A phenylalanine on a loop of acylphosphatase, the target here, offers its aromatic ring to a nanobody binder. Around it lie a helix bearing histidine and charged residues, and a loop with adjacent prolines.

Target sequence: MRDEGTRRVRVLVSGQVQGVFFRATCAHEAEDAGVSGWVRNRSDGRVEAVFEGRPPAVAHMVAWMRHGPPEARVDAVAVSEEPAVEEPAAEAAPGGRSPSRPGTRAASEPAAGAHGFVVLR

Starting nanobody: QVQLQESGGGLVQAGGSLRLSCAASGNVSSDMAMGWYRQAPGKEREFVAGIVLGFIEYADSVKGRFTISRDNAKNTVYLQMNSLKPEDTAVYYCAAFPSNSREAYWGQGTQVTVSS

Here is the predicted structure of the unmutated complex.
């Protein structure tokens, strides 16, 4: 078990999923869940997303992708696990980009995930 | 329960502009997704533009010509339609999708007719 703090998945959905407000509603759901990553339309008609964050939040996004917004019809969902690129909270190295200086106030707000969910085009 | 009321439709010549409004009432929130769809005769209803907080999406066919915006104090969403073309002729529907629901709420629609 290697991903207790951070999980990254790639999700491809097929069906009537483009032209149904999928990307913006997906991005809102991801931000609300505290998940970073991105979403885009593919030229083959699928919607593709990457979700990275805490495992329960990523699981929520995978479940959300099974239905999408109300006007979407999702026919198939393919999920692939990928190596995480963000430091897990429990595994974070002391010198990482995240807050690694206990007892020291950061001069600026940390970019946890850089709030980090983006609609690509 | 969300009620939606569209206004601003009408007849306009090609190249012209219209601004649609959709006022939402009932159990509304600032994180409710709202948008515009349209249905031309003999065609399926299609997405036009949507907004939820800081995320905005447009259909490719209207990108660069239409602008969606939202006034949260009035719970109202606007669609500014510029450089209108005859293929934009349709009934335009406002829709709302509350974040904690699979429900979709729809207005009654407003006709937009673009003549050449």
């Amino acid at each position: 078990m290697r991903d207790e703090g951070t999980r990254r998945v790639r999700v491809l959905v097929s069906g009537q999923v483009q032209g149904v407000f999928f990307r913006a509603t997906c991005a809102h759901e991801a931000e609300d869940a505290g998940v970073s990553g991105w979403v885009r339309n593919r030229s083959d008609g699928r919607v593709e997303a990457v979700f990275e964050g805490r495992p329960p939040a990523v699981a929520h996004m995978v479940a959300w992708m099974r239905h999408g917004p109300p006007e979407a019809r999702v026919d198939a969902v393919a999920v692939s696990e990928e190596p995480a690129v963000e430091e897990p909270a429990a595994e974070a190295a002391p010198g990482g980009r995240s807050p690694s200086r206990p007892g020291t106030r950061a001069a600026s707000e940390p970019a946890a995930g850089a709030h980090g969910f983006v609609v690509l085009r | 329960q969300v009620q939606l009321q569209e206004s601003g439709g009408g007849l306009v010549q090609a190249g012209g502009s219209l601004r649609l409004s959709c006022a939402a009432s009932g159990n509304v929130s600032s994180d409710m997704a709202m948008g515009w769809y349209r249905q031309a005769p003999g065609k399926e209803r299609e997405f036009v533009a949507g907004i939820v907080l800081g995320f905005i999406e447009y259909a490719d066919s209207v990108k660069g010509r239409f602008t969606i915006s939202r006034d949260n104090a009035k719970n109202t969403v606007y669609l500014q339609m510029n450089s209108l073309k005859p293929e934009d002729t349709a009934v335009y529907y406002c829709a709302a999708f509350p974040s904690n629901s699979r429900e979709a709420y729809w207005g009654q629609g407003t006709q937009v007719t673009v003549s050449s």

Nothing here was measured: every structure and outcome is a computed prediction. Numbering runs sequentially along each chain, not by an antibody scheme. Each design makes swaps in the best binder so far, the incumbent.

The binder's CDR3 loop rests Phe97 against target Phe21 and Pro70, while its Ser99 and Ala104 graze target His28 and Pro70, respectively. Claim: Phe97Leu + Ser99Asn + Ala104Leu makes a better binder. Agree or disagree?

Prediction: Disagree; modelled binding is far worse. Leu97 keeps Pro70 but loses Phe21. Leu104 reaches target Phe21 and Glu71, while binder Arg102 lets go of target His67. Losing the aromatic ring may matter, though no swap is isolated.

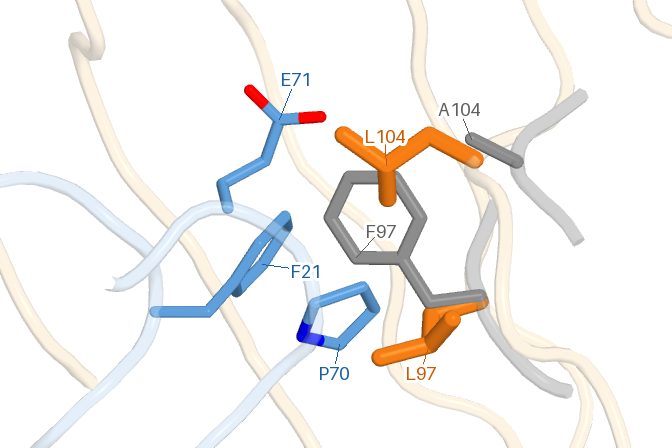
Phe97Leu + Ala104Leu near target Phe21, Pro70 and Glu71, with the old binder overlaid on the new pose, old side chains gray, new ones orange and target residues blue. Here and below, any dashes link polar atoms that lie close in one sampled model; the discussion ignores those that don't recur across predictions.

Binder Arg102 lies against target His67, hydrogen bonding to it and to the Gly68 backbone. Is it true that Arg102Leu would impair recognition?

Prediction: True; expected recognition falls sharply. Leucine merely brushes target Pro70, probably because it lacks arginine's reach and polar tip.

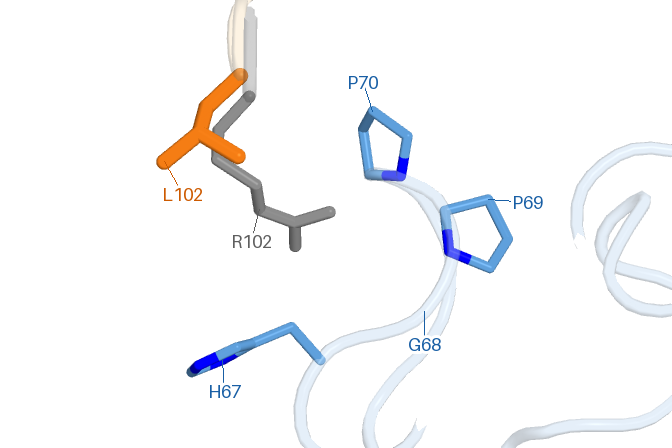
Arg102Leu beside target His67, Gly68, Pro69 and Pro70.

In CDR2, binder Val52 sits against Ala24 and His28 of the target helix. Is binding worse or better with Val52Arg?

Prediction: Worse, as modelled. Arginine keeps both contacts and adds a salt bridge to target Glu31, but the pose shifts and binder Leu53 and Phe55 lose His28. Accommodating the long side chain seems to cost more than the bridge earns.

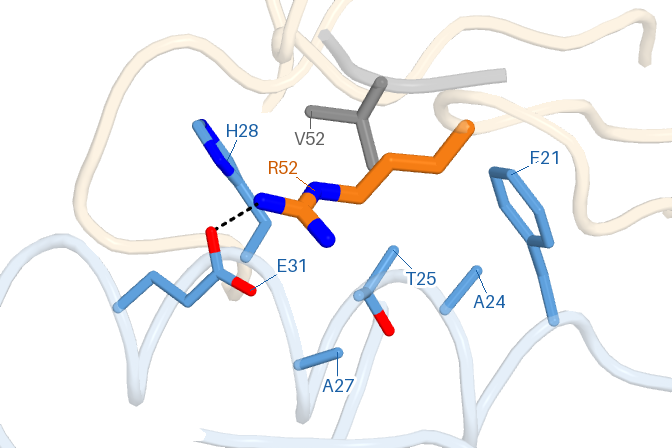
Val52Arg with target Ala24, His28 and Glu31.

Would you say Val52Asp, at the same spot against target Ala24 and His28, binds more tightly or more loosely than the incumbent?

Prediction: Far more loosely, with no reliable pose computed. A plausible cause is the cost of stripping water from a charged group to fit it where valine sits.

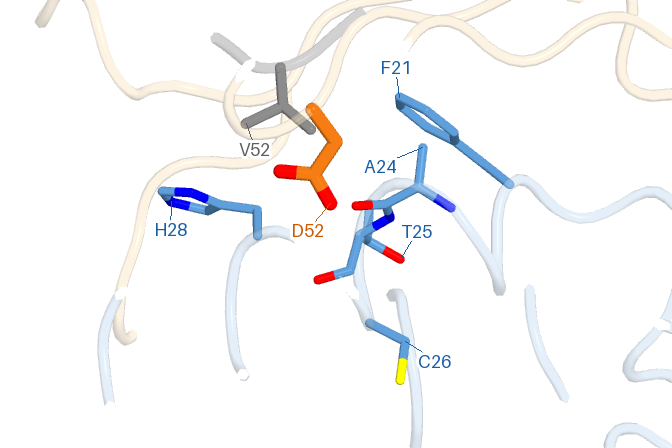
Val52Asp overlaid on the incumbent's pose, near target Ala24, Thr25 and His28.

Binder Tyr58, in CDR2, only skims target Arg23. Claim: Tyr58Thr improves on the incumbent. Agree or disagree?

Prediction: Disagree; computed binding is about equal, and the incumbent stays. Threonine also skims Arg23, suggesting the ring contributes little.

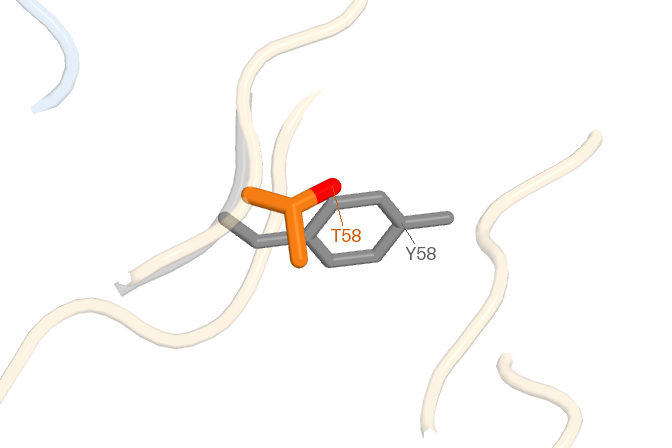
Tyr58Thr, with no target residue close enough to draw.

Binder Ala33, in CDR1, touches target Phe21; Val52 meets the target's Ala24 and His28, and Phe97 its Phe21 and Pro70. Is it true that Ala33Tyr + Val52Tyr + Phe97Leu would impair recognition?

Prediction: True, and the expected loss is large. No dependable pose emerges. Tyrosines in place of small side chains may crowd the helix, but the blame cannot be divided.

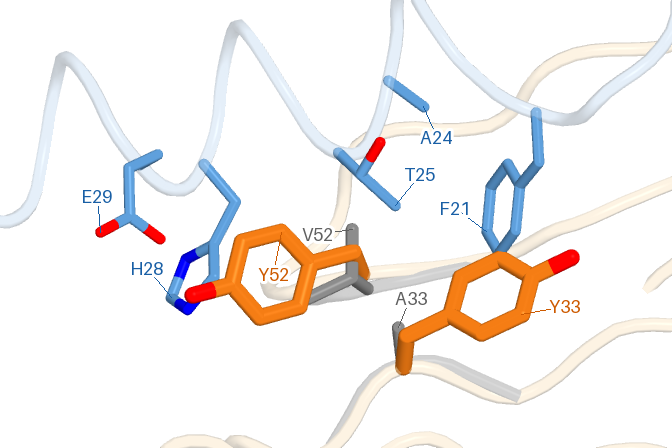
Ala33Tyr + Val52Tyr overlaid on the incumbent's pose, near target Phe21, Ala24 and His28.

Binder Asp31 grazes target His28, binder Leu53 leans on that histidine, and Ala33 meets target Phe21. Is binding worse or better with Asp31Ser + Ala33Pro + Leu53Arg?

Prediction: Modelled binding is worse. Pro33 touches Phe21 and His28, and Arg53 forms salt bridges with target Glu31 and Asp32. Binder Phe55, however, loses target His28 and Glu31. Again, new charge pairs appear not to repay disturbed packing.

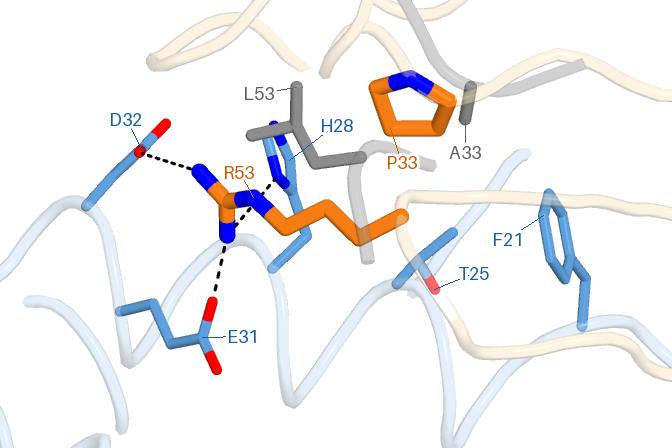
Ala33Pro + Leu53Arg with target Phe21, His28, Glu31 and Asp32.

Binder Glu103, in CDR3, scarcely reaches target Pro70. Would you expect Glu103Val to bind more tightly or more loosely?

Prediction: More tightly, as computed, and this design becomes the incumbent. Valine scarcely reaches Pro70 either, so the contacts do not explain the gain.

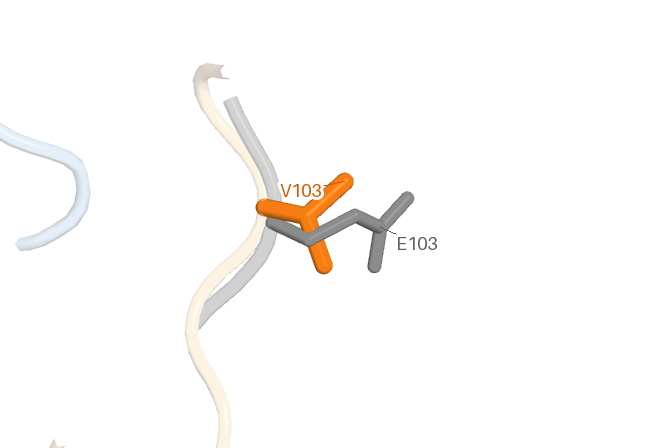
Glu103Val, with no target residue near enough to show.

Nearby, binder Asn100 has no lasting contact with the target. Claim: Asn100Ser makes a better binder. Agree or disagree?

Prediction: Agree; modelled binding improves, and the swap is kept. The Ser100 backbone hydrogen bonds to target Glu29. Binder Ser99 now touches and hydrogen bonds to target His28, and Phe97 gains target Thr25. The smaller side chain may let CDR3 settle against the helix.

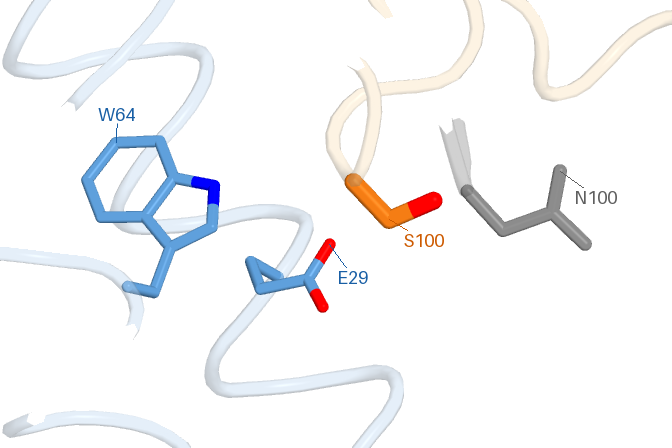
Asn100Ser with target Glu29 and Trp64.

Binder Glu57 touches target Phe21, forms a salt bridge with Arg23 and hydrogen bonds to the Arg23 and Ala24 backbone. Binder Met34 grazes Phe21, and Val52 meets the helix. Is it true that Met34Val + Val52Thr + Glu57Trp would impair recognition?

Prediction: True; expected recognition is far poorer, with no trustworthy pose. Tryptophan cannot reproduce glutamate's polar network, making it a likely culprit, though the other swaps may contribute.

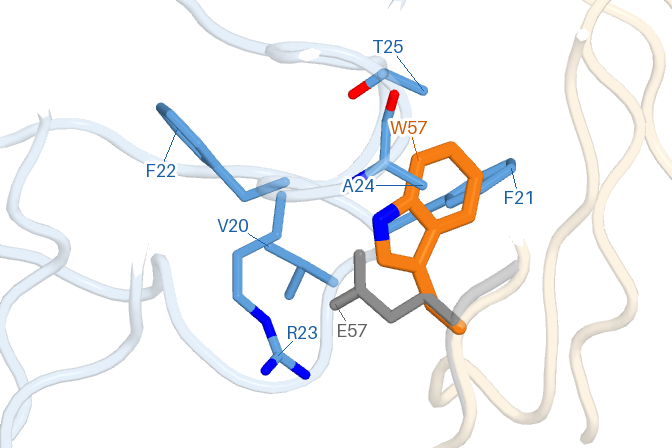
Glu57Trp overlaid on the incumbent's pose, near target Phe21, Arg23 and Ala24.

Binder Gly50, in CDR2, lies just within reach of target Phe21. Is binding worse or better with Gly50Gln?

Prediction: Far worse, and the modelled complex has no reliable arrangement. Glycine's lack of a side chain probably leaves room for the target's ring.

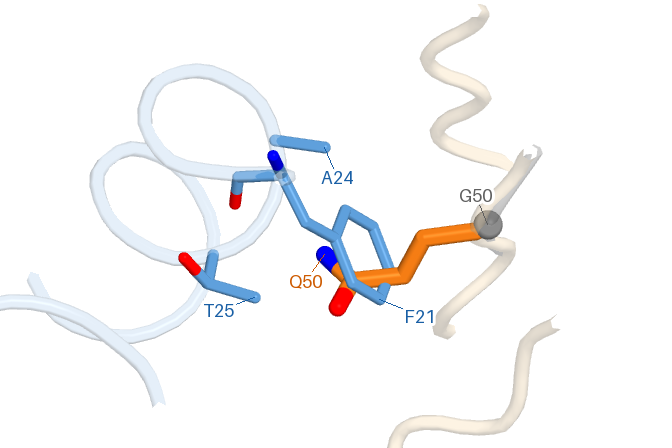
Gly50Gln overlaid on the incumbent's pose, near target Phe21, Ala24 and Thr25.

Binder Phe55 spreads over target Ala24, Ala27, His28, Glu31 and Val119, while binder Ser101 and Val103 brush target Pro70. Would you say Phe55Arg + Ser101Gly + Val103Met binds more tightly or more loosely?

Prediction: More loosely, as computed. Arg55 forms a salt bridge with Glu31 and hydrogen bonds to the target's Phe117 backbone, but gives up His28 and Val119. Gly101 and Met103 make no lasting contact. The broad ring may suit this patch better, although the loss of Val103 could also count.

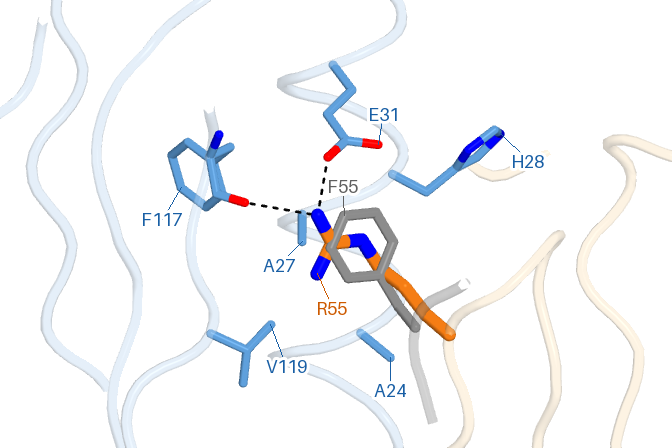
Phe55Arg with target His28, Glu31, Phe117 and Val119.

Binder Ser99 now hydrogen bonds to target His28, Glu29 and Trp64; binder Asp31 grazes His28, and Ala104 rests on target Pro70. Claim: Asp31Thr + Ser99Tyr + Ala104Asp beats the incumbent. Agree or disagree?

Prediction: Disagree; computed binding is far worse. Tyr99 lies against His28 and Glu29, trading serine's hydrogen bonds for a bond to the His28 backbone. Asp104 still touches Pro70, but binder Phe97 loses target Pro69, and Arg102 loses target His67. Added bulk, or charge beside proline, may unsettle CDR3.

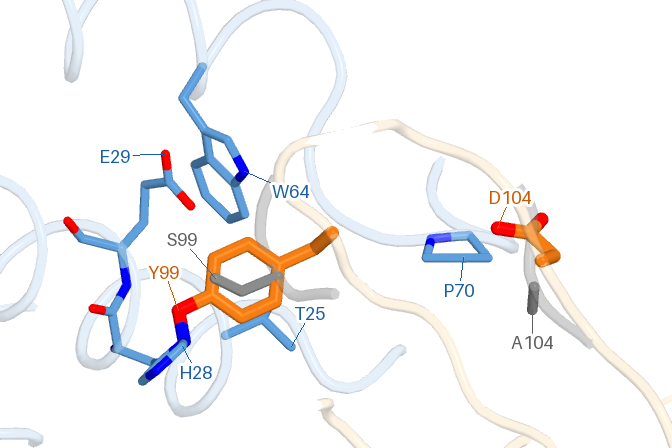
Ser99Tyr + Ala104Asp with target His28, Glu29, Trp64 and Pro70.

Binder Ala33 touches target Phe21, the Ser100 backbone bonds to target Glu29, and Val103 skims target Pro70. Is it true that Ala33Asn + Ser100Tyr + Val103Glu would impair recognition?

Prediction: True; expected recognition drops steeply, leaving no credible pose. This design removes both earlier helpful swaps, and asparagine may also crowd Phe21.

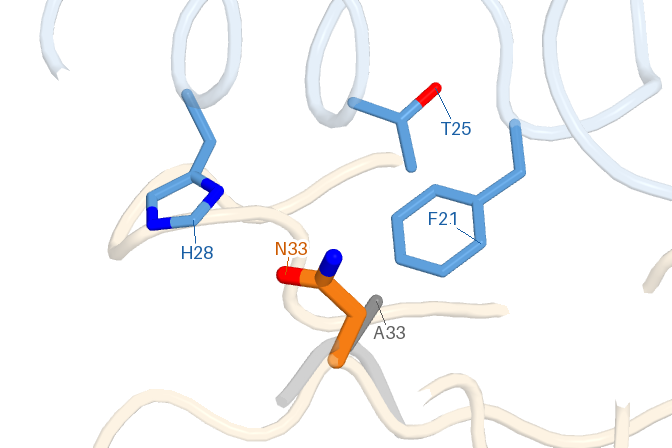
Ala33Asn overlaid on the incumbent's pose, near target Phe21, Thr25 and His28.

In the incumbent, Arg102 still rests against target His67. Is binding worse or better with Arg102Tyr?

Prediction: Far worse, as modelled. Tyrosine touches His67 and even hydrogen bonds to it, yet binder Phe97 loses target Thr25 and Pro69, and Ser99 loses its bond to target His28. Since leucine also fares badly, arginine's length or charge may help seat the loop.

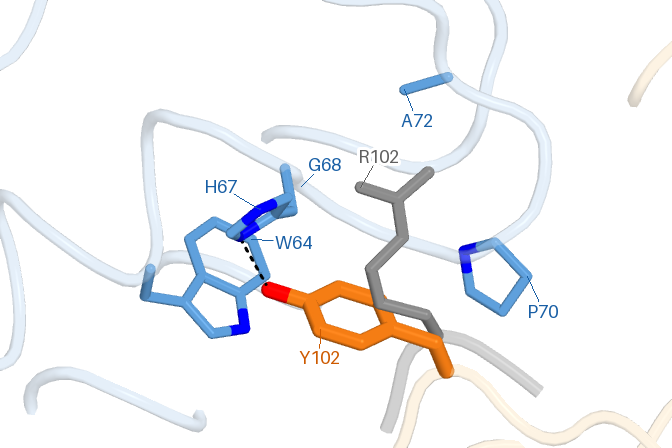
Arg102Tyr with target Trp64, His67 and Pro70.

Binder Phe55 covers the target helix from Ala24 to Glu31 and reaches Val119. Would you expect Phe55Tyr to bind more tightly or more loosely?

Prediction: Neither; computed binding is about the same, so phenylalanine stays. Tyrosine preserves the packing and adds a hydrogen bond to Glu31, which perhaps only replaces one with water.

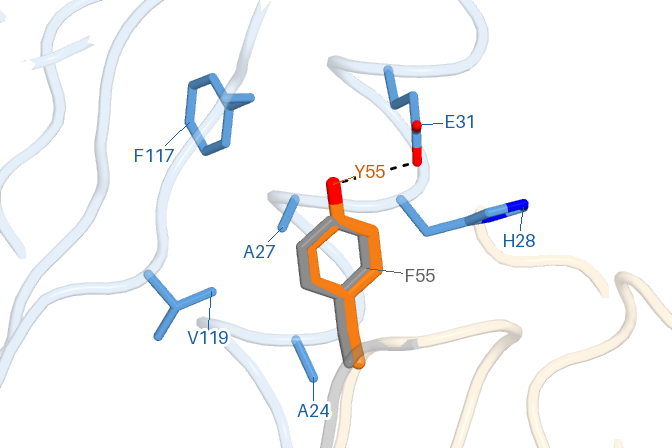
Phe55Tyr with target Ala24, His28, Glu31 and Val119.

Binder Gly50 borders target Phe21, while Val52 and Phe55 share target Ala24 and His28. Claim: Gly50Pro + Val52Thr + Phe55Tyr makes a better binder. Agree or disagree?

Prediction: Disagree; modelled binding is far worse, and the pose is uncertain. Phe55Tyr is tolerated alone, so suspicion falls on the rigid proline, the more polar threonine, or both.

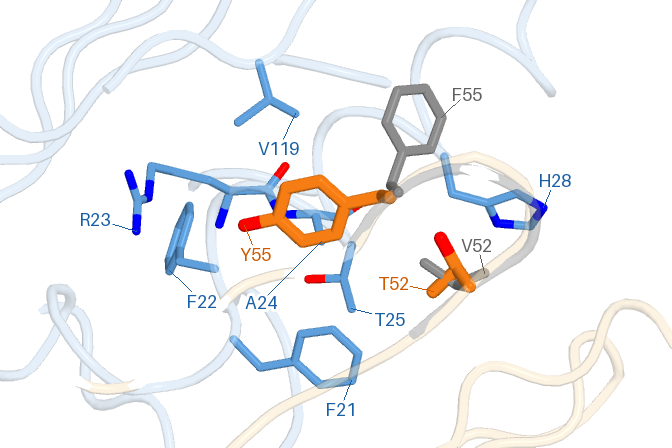
Val52Thr + Phe55Tyr overlaid on the incumbent's pose, near target Ala24, His28 and Val119.

Binder Asp31 and Gly50 lightly touch target His28 and Phe21, respectively, and Ala104 sits on target Pro70. Is it true that Asp31His + Gly50Met + Ala104Val would impair recognition?

Prediction: True; the expected loss is severe, with no dependable pose. This fits the idea that position 50 has no room for a side chain, though only Gly50Gln tests that alone.

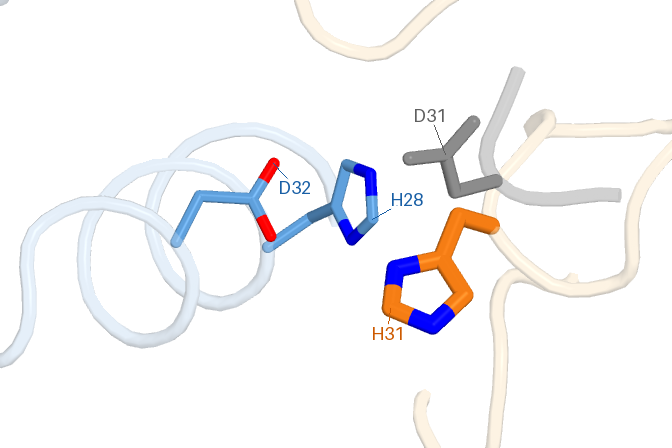
Binder Asp31His with target His28 and Asp32.

Binder Leu53 leans on target His28, Gly54 has no lasting contact, and Ser99 bonds to target His28, Glu29 and Trp64. Is binding worse or better with Leu53Val + Gly54Ser + Ser99Thr?

Prediction: Better, as computed, and this design takes over. Thr99 nestles against target Thr25, His28 and Glu29, keeping the hydrogen bonds to Glu29 and Trp64 but not to His28. Val53 only grazes His28, and Ser54 makes no lasting contact. Threonine's extra methyl may improve the fit, but no swap can be credited alone.

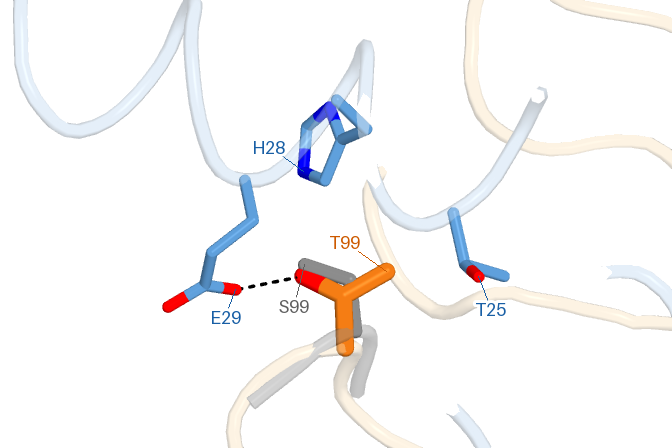
Ser99Thr with target Thr25, His28 and Glu29.

The best design overall carries Leu53Val + Gly54Ser + Ser99Thr + Asn100Ser + Glu103Val. It is predicted to bind far better than the start, with a confidently modelled interface.

Final nanobody: QVQLQESGGGLVQAGGSLRLSCAASGNVSSDMAMGWYRQAPGKEREFVAGIVVSFIEYADSVKGRFTISRDNAKNTVYLQMNSLKPEDTAVYYCAAFPTSSRVAYWGQGTQVTVSS

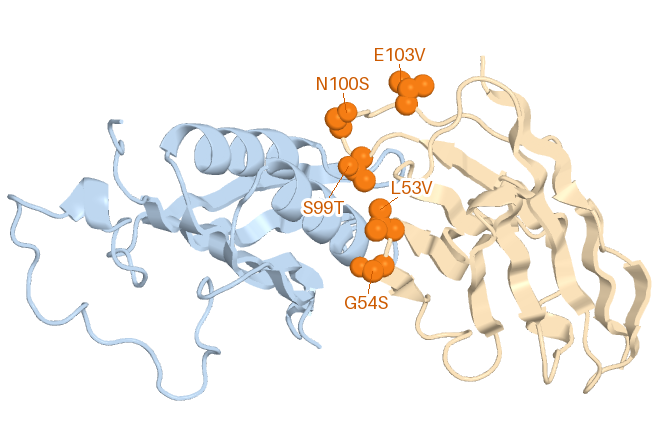
The whole final complex, with the target pale blue, the binder pale orange and side chains that differ from the start as orange spheres.

What does this target want? Around its Phe21, the predictions favor a small Ala33 and Gly50 on the binder, bordered by aromatic Phe47 and Phe97. Along its helix, they favor binder Glu57 paired with target Arg23, a compact, nonpolar Val52, and phenylalanine or tyrosine at 55. In CDR3, they favor small hydroxyl-bearing residues at 99 and 100 beside target Glu29, arginine at 102 against target His67, and valine over glutamate at 103, with Ala104 retained against target Pro70. The binder's framework residues Tyr37, Arg45 and Trp106 meet target Glu71, though no swap tests them.

The predictions disfavor added bulk beside target Phe21, charge at binder position 52, and replacing Arg102. They also warn against buying a salt bridge to target Glu31 at the cost of packing around His28.